Client: The target is a carrier domain-containing protein from Mycobacteriaceae: MAAIEERMNAIMLTIIRKRTPTADVGDFDKPIYDLDMDSLDVVDLSQALEKEFGVEADLDRVADCDTPSDIGSYFRKLIGSL

The starting antibody Fv is: VH: QVQLQESGPGLVKPSETLSLTCTVSGFSLSKRGLHWVRQAPGKGLEWLGVIIFIGFSEYNTPFTSRLTISVDTSKNQFSLKLSSVTAADTAVYYCARVSDNGFDHWGQGTLVTVSS VL: EIVLTQSPDFQSVTPKEKVTITCRASQSVDDDLHWYQQKPDQSPKLLIKHVSTLASGIPSRFSGSGSGTDFTLTINSLEAEDAATYYCQQSDDFQWTFGQGTKLEIK

Folding the sequences together gives this model.
Amino acid sequence: MAAIEERMNAIMLTIIRKRTPTADVGDFDKPIYDLDMDSLDVVDLSQALEKEFGVEADLDRVADCDTPSDIGSYFRKLIGSL
Amino acid sequence: QVQLQESGPGLVKPSETLSLTCTVSGFSLSKRGLHWVRQAPGKGLEWLGVIIFIGFSEYNTPFTSRLTISVDTSKNQFSLKLSSVTAADTAVYYCARVSDNGFDHWGQGTLVTVSS
Amino acid sequence: EIVLTQSPDFQSVTPKEKVTITCRASQSVDDDLHWYQQKPDQSPKLLIKHVSTLASGIPSRFSGSGSGTDFTLTINSLEAEDAATYYCQQSDDFQWTFGQGTKLEIK
Repeated sequence: MAAIEERMNAIMLTIIRKRTPTADVGDFDKPIYDLDMDSLDVVDLSQALEKEFGVEADLDRVADCDTPSDIGSYFRKLIGSL
Repeated sequence: QVQLQESGPGLVKPSETLSLTCTVSGFSLSKRGLHWVRQAPGKGLEWLGVIIFIGFSEYNTPFTSRLTISVDTSKNQFSLKLSSVTAADTAVYYCARVSDNGFDHWGQGTLVTVSS
Repeated sequence: EIVLTQSPDFQSVTPKEKVTITCRASQSVDDDLHWYQQKPDQSPKLLIKHVSTLASGIPSRFSGSGSGTDFTLTINSLEAEDAATYYCQQSDDFQWTFGQGTKLEIK
């Protein structure tokens, strides 16, 4: 697994596990709200990723993500544009 | 006026370390990563890795034990070090910049030959 | 690792004719597929980014299409200067890869 992807997954798991402590990378294809996350948790997740990687995310694009995997895909594109 | 220029020795002995520098101008180092790509003679392009800023590098998996990509912001320089080289590492080495995930600027390339 | 397989490896083409080069990915790369042209002894040149968006200064005879795993580069009316090797490249994961290349020559 790429080092940047490992860092992304660790940040996402830290936030998700505050709501679903048993969550793992295998849960990243589940709908965000099935992981007991609300819209504020999604904003927190986006801000954590922005801070870690020095990117700016469009909150409307983040809000259109259905799963943690979708958020990860969006941020991979942002980081790859650097 | 983005400019990228590779430099380094053209000949490296087997088992030694290949060391290259890419000197950059025309873009901010704080917001841009730099990639290294190589091409063995008569072969295709091979992505080696990227450094986005100090501490954030990604390497092509086969190279993770031998490859280091680094940046010196005071000199506007990026560096590549590849240890324990063999003849298979003979290639033209490019530094390149992305825009919107596409490599829109490339250096001219520098040939490195690994030979006794 | 995402493997990109181009077809054909080599093609000899008459000027003014339409040329099609394909790139197949071993798994979906969404729209993160880009095309490059490389002439002998030159650095690669970006042609198309994100499947179908022409890079700055690229003639409109070049176009790209596809999605997911199957992508196509098309040269609508081949010019002599288009003799080159063409590569696809994916940026969907952090292990970026290139296709093996397609060499075009003029008959």

Consultant: All structures and binding effects here are model predictions, so experiments might show something different.

Client: Numbering each chain sequentially, with H: for heavy, L: for light and no prefix for the target, what does H:R32S do?

Consultant: H:Arg32 in CDR-H1 only grazes target Ser81 and Leu82. Predicted binding is about the same, so the starting sequence remains the working design. Serine still brushes Leu82, suggesting that the long, charged side chain adds little.

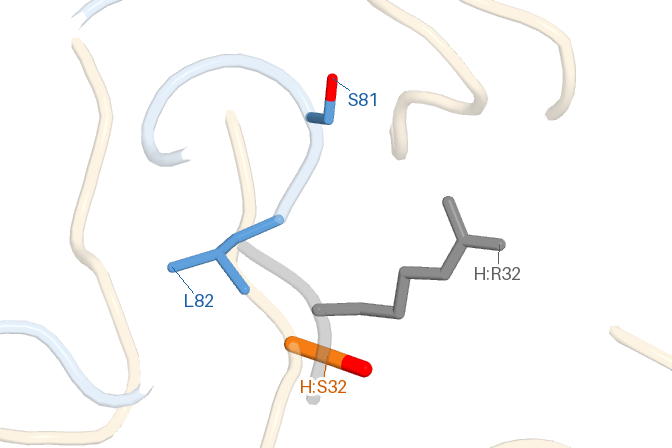
H:R32S is shown near Ser81 and Leu82, with the old side chain gray, the new one orange and target residues blue. The close-ups each come from a single predicted structure, whose polar contacts are dashed; the text follows the consensus of the predictions, so the two can differ.

Client: What about H:I52L + H:G55S?

Consultant: In CDR-H2, H:Ile52 rests against Leu82, while H:Gly55 just reaches Arg7. The pair leaves predicted binding essentially unchanged and is not kept. Leucine leans on Ile4 instead, perhaps trading one hydrophobic contact for another, and serine finds no lasting partner.

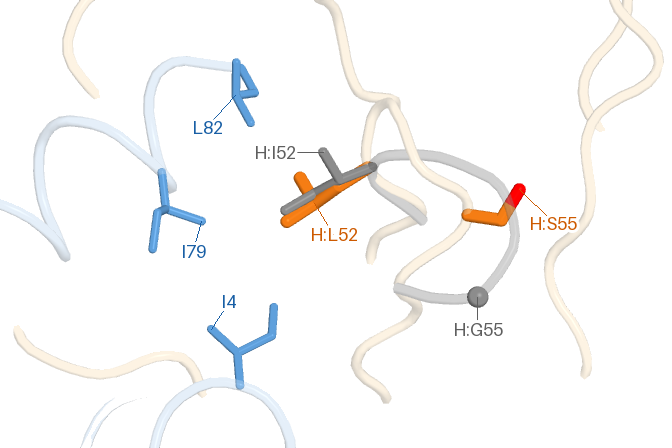
H:I52L + H:G55S is shown with target Ile4, Ile79 and Leu82.

Client: And H:E58M + H:N101Q + L:W96N?

Consultant: H:Glu58 lies against Ala2 and Ile4 and hydrogen-bonds to the backbone of Ala3 and Ile4. H:Asn101 bonds to the backbone of Gly80, which both it and L:Trp96 cover. This variant is predicted to weaken binding and is dropped. Its placement is uncertain, though disturbed hydrogen bonds or the lost aromatic ring could be responsible.

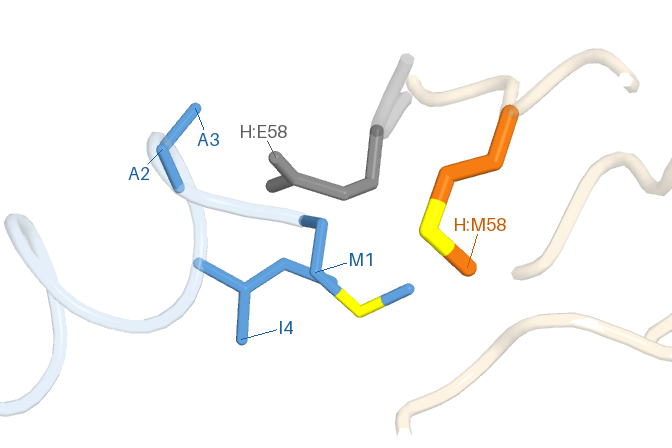
H:E58M is shown beside target Met1, Ala2, Ala3 and Ile4.

Client: How does L:F94V fare?

Consultant: L:Phe94 in CDR-L3 nestles among Ile4, Arg76 and Ile79 on the target's helices. Valine is predicted to weaken binding greatly, so phenylalanine stays. No reliable bound structure emerges, but valine is probably too short to span this patch.

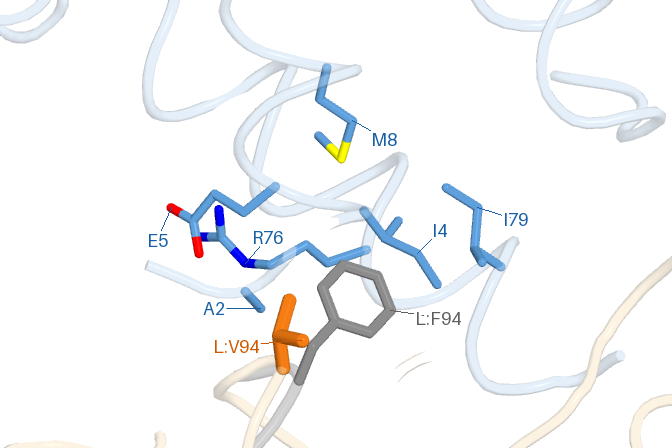
L:F94V is overlaid on the working design's pose, with target Ala2, Ile4, Glu5, Met8, Arg76 and Ile79.

Client: What happens with H:V98E?

Consultant: H:Val98 in CDR-H3 sits against Ser81. The mutation is predicted to weaken binding sharply and is discarded. Glutamate's contacts cannot be assigned, but burying a charge here may be costly.

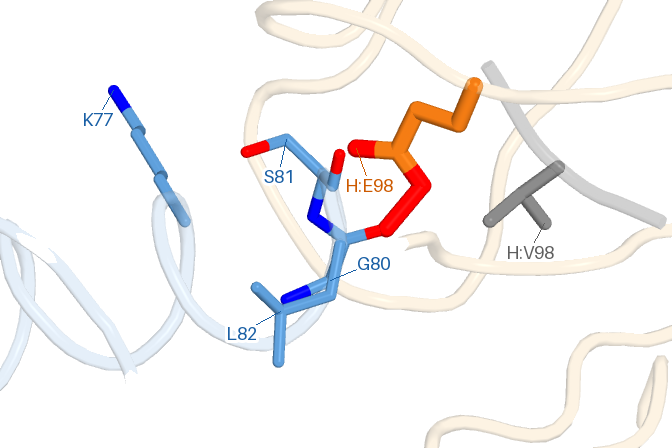
H:V98E is shown with target Lys77, Gly80, Ser81 and Leu82.

Client: And with H:I52D + H:F53Y?

Consultant: H:Ile52 contacts Leu82, and H:Phe53 meets the target's own Phe53. Much weaker binding is predicted, so neither mutation is kept. The geometry is unresolved. Aspartate beside a hydrophobic residue is a plausible cause, although tyrosine may contribute.

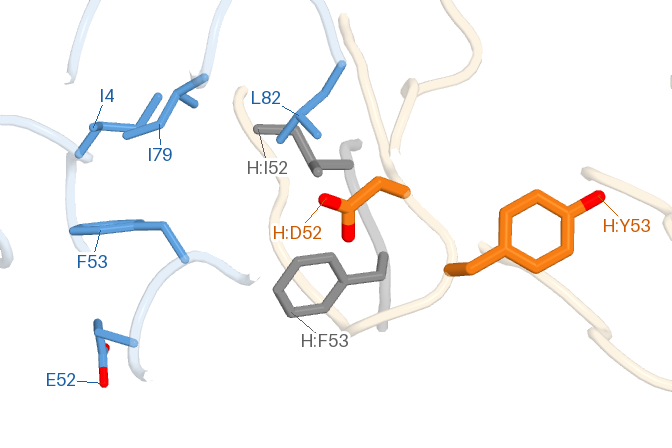
H:I52D + H:F53Y is shown with target Ile4, Glu52, Phe53, Ile79 and Leu82.

Client: What about H:G33D + H:F53Y?

Consultant: H:Gly33 lightly touches Leu82, and H:Phe53 again starts against target Phe53. This pair is also predicted to weaken binding greatly and is set aside, with no trustworthy structure. Tyrosine is common to both pairs, but each also adds an aspartate near Leu82, so the cause stays open.

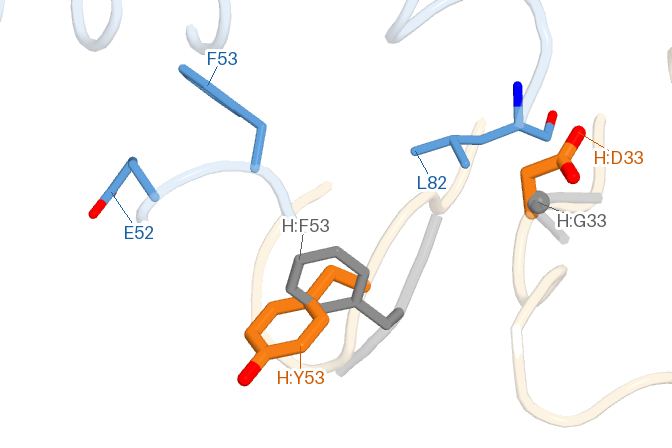
H:G33D + H:F53Y is overlaid on the working design's pose, with target Glu52, Phe53 and Leu82.

Client: How about H:V98M + H:D100S + H:N101T?

Consultant: All lie in CDR-H3, where H:Val98 contacts Ser81, H:Asp100 skims it, and H:Asn101 hydrogen-bonds to the Gly80 backbone. Together they are predicted to weaken binding severely, and the working design stands. The new contacts are unclear. Methionine may crowd the site, or threonine may miss the hydrogen bond.

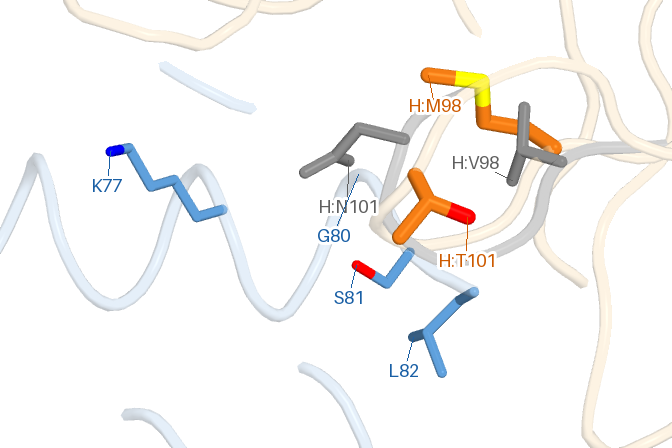
H:V98M + H:N101T is shown with target Lys77, Gly80, Ser81 and Leu82.

Client: What does H:I52L do alone?

Consultant: It replaces the isoleucine resting on Leu82. Predicted binding hardly moves, so isoleucine stays. Leucine reaches both Ile4 and Leu82, and H:Phe56 also picks up Ile4, but these extra contacts bring no evident benefit.

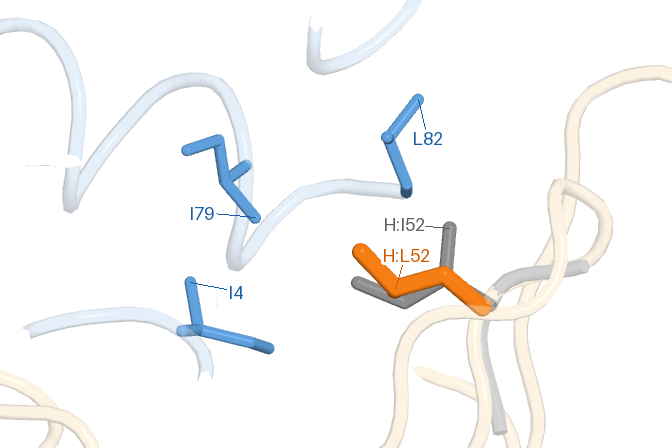
H:I52L is shown among target Ile4, Ile79 and Leu82.

Client: And H:R32F + H:G33I + L:F94Y?

Consultant: Both heavy-chain residues graze Leu82, H:Arg32 also brushes Ser81, and L:Phe94 lies on Ile4, Arg76 and Ile79. The combination is predicted to weaken binding greatly and is not adopted. Added bulk near Leu82 could be the problem, but there is no dependable structure and no single mutation can be blamed.

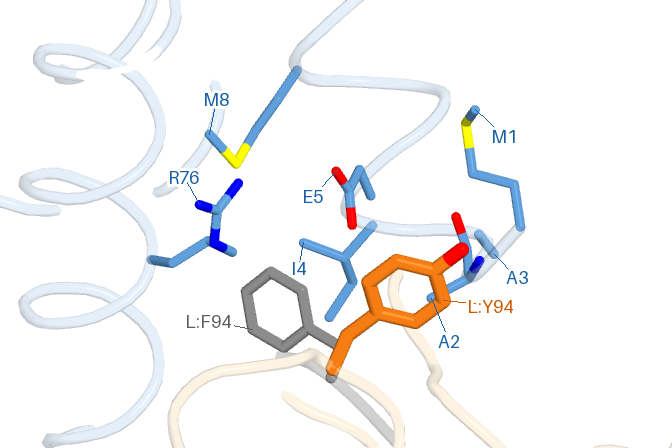
L:F94Y is overlaid on the working design's pose, with target Met1 through Glu5, Met8 and Arg76.

Client: What about H:G33N + H:I54S + H:S57T?

Consultant: H:Gly33 and H:Ser57 make only glancing contact with Leu82 and Ala3, respectively, and H:Ile54 has no consistent partner. This variant is predicted to strengthen binding and becomes the working design.

H:Asn33 sits against Leu82 and hydrogen-bonds to the backbone of Ile79 and Leu82. H:Ser54 meets Phe53, while H:Thr57 brushes Ile4. Nearby, H:Ile52 shifts from Leu82 to Ile79, H:Val98 shifts from Ser81 to Leu82, and H:Asp100 forms a main-chain hydrogen bond with Ser81. A neutral amide suits exposed backbone and may explain the gain, though its effect is not isolated.

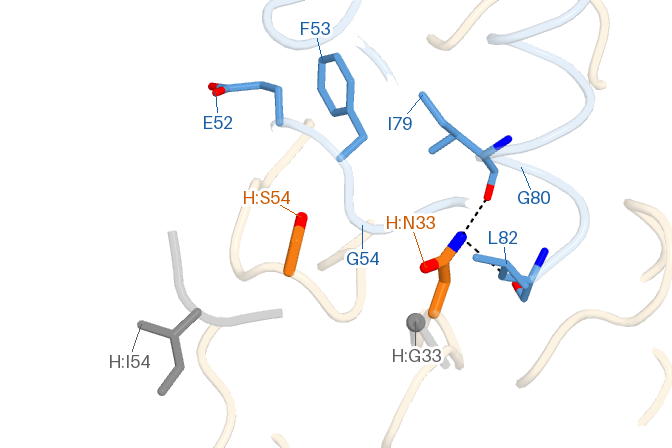
H:G33N + H:I54S is shown with target Glu52, Phe53, Gly54, Ile79, Gly80 and Leu82.

Client: How does H:N33Y + H:V98F + H:D100S fare?

Consultant: H:Asn33 holds the backbone of Ile79 and Leu82, H:Val98 contacts Leu82, and H:Asp100 bonds to Ser81. Binding is predicted to weaken drastically, so all are retained as they were. The variant cannot be placed reliably. Aromatic rings may overfill this space while sacrificing asparagine's hydrogen bonds.

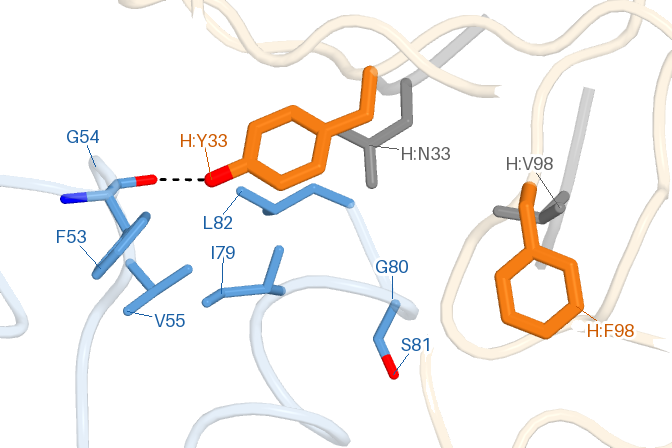
H:N33Y + H:V98F is shown with target Phe53 through Val55 and Ile79 through Leu82.

Client: And H:F53P + H:F56N?

Consultant: H:Phe53 now rests on Gly54, and H:Phe56 on Arg7, Glu52 and Phe53. Replacing both rings is predicted to strengthen binding, and the pair carries forward.

H:Pro53 contacts Leu82, while H:Asn56 touches Ile4 and Phe53 and hydrogen-bonds to Glu52. H:Asn33 adds a bond to the Gly80 backbone and L:Phe94 reaches Met8, although H:Val98 loses its Leu82 packing and H:Asp100 its Ser81 bond. The smaller residues may let the loop settle better, with an amide partnering the target's carboxylate.

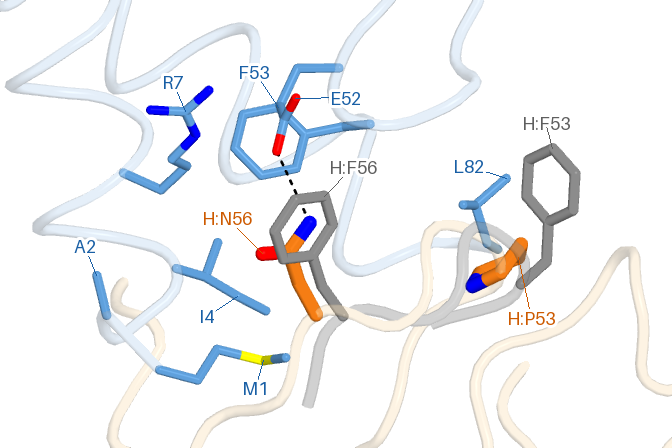
H:F53P + H:F56N is shown with target residues including Ile4, Arg7, Glu52, Phe53 and Leu82.

Client: What does L:F94Y do alone?

Consultant: L:Phe94 currently contacts Ile4, Met8, Arg76 and Ile79. Tyrosine is predicted to strengthen binding and joins the working design. It gives up Ile79 but adds Ala2 and Glu5. L:Asp92 regains a backbone hydrogen bond to Arg76, while H:Asn101 loses its Gly80 packing and L:Asp31 its salt bridge to Lys77.

The hydroxyl probably suits the patch's polar rim while the ring preserves packing. The earlier setback involving this mutation may therefore reflect its companions or the different background.

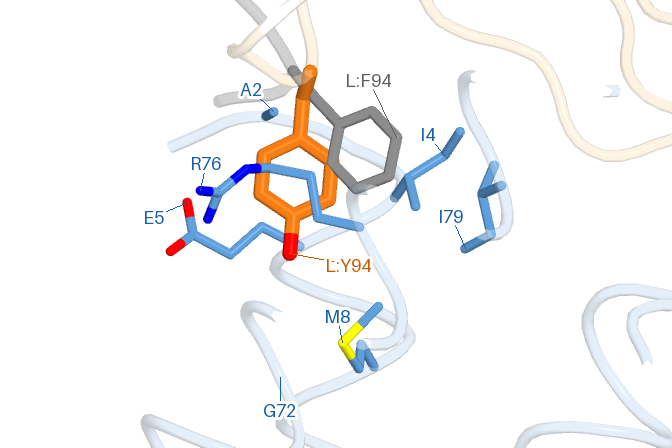
L:F94Y is shown with target Ala2, Ile4, Glu5, Met8, Gly72, Arg76 and Ile79.

Client: What about H:V98P + L:D92E + L:Y94F?

Consultant: H:Val98 only skims Gly80 through Leu82. L:Asp92 bonds to Arg76 and forms a salt bridge with Lys77, and L:Tyr94 covers Ala2, Ile4, Glu5, Met8 and Arg76. The variant is predicted to weaken binding greatly and is dropped.

L:Glu92 bonds to Ser73 instead, L:Phe94 falls back to Ile4, Arg76 and Ile79, and H:Pro98 remains marginal. H:Asn33 also loses its bond to Leu82. These losses probably outweigh new packing by H:Arg32 on Leu82 and H:Asn101 on Gly80.

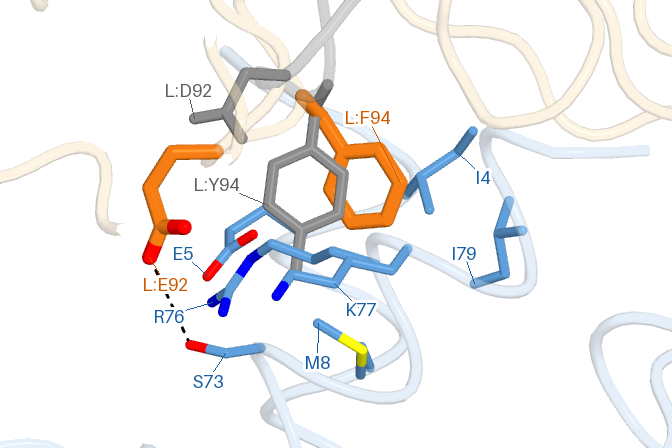
L:D92E + L:Y94F is shown with target Ile4, Glu5, Met8, Ser73, Arg76, Lys77 and Ile79.

Client: Which design comes out best overall?

Consultant: The one carrying H:G33N + H:F53P + H:I54S + H:F56N + H:S57T + L:F94Y. It is predicted to bind far more strongly than the start, with moderate confidence in the modelled interface. Its sequence is: VH: QVQLQESGPGLVKPSETLSLTCTVSGFSLSKRNLHWVRQAPGKGLEWLGVIIPSGNTEYNTPFTSRLTISVDTSKNQFSLKLSSVTAADTAVYYCARVSDNGFDHWGQGTLVTVSS VL: EIVLTQSPDFQSVTPKEKVTITCRASQSVDDDLHWYQQKPDQSPKLLIKHVSTLASGIPSRFSGSGSGTDFTLTINSLEAEDAATYYCQQSDDYQWTFGQGTKLEIK

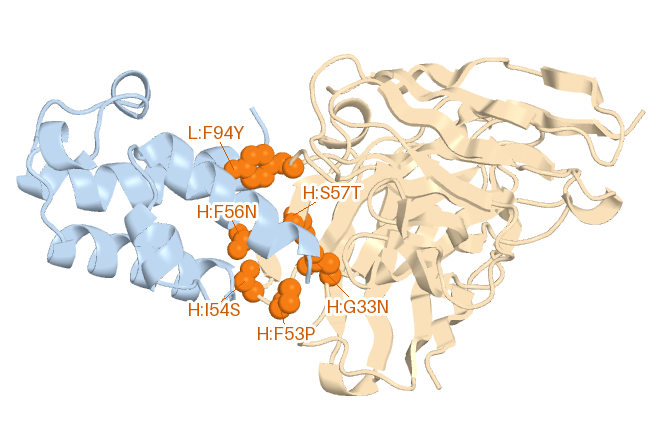
The final complex shows the target in pale blue and the binder in pale orange, with mutated side chains as orange spheres.

Client: So what does this target want from a binder?

Consultant: The predictions favor polar side chains that hydrogen-bond to its backbone: H:Asn33 and H:Asn101 along Ile79 through Leu82, H:Ser54 and H:Asn56 at Glu52, and H:Glu58 at Ala3 and Ile4. They favor an aromatic ring at L:94, preferably tyrosine, against Ile4, Met8 and Arg76. Isoleucine or leucine at H:52, H:Pro53 and L:Trp96 supply further nonpolar contact, while L:Asp30, L:Asp32 and L:Asp92 pair with Lys77.

They argue most directly against valine at L:94 and glutamate at H:98. With less certainty, because those mutations come in combinations, they also discourage bulk or charge at H:33, aspartate at H:52, tyrosine at H:53, larger residues at H:98 and lengthening L:Asp92.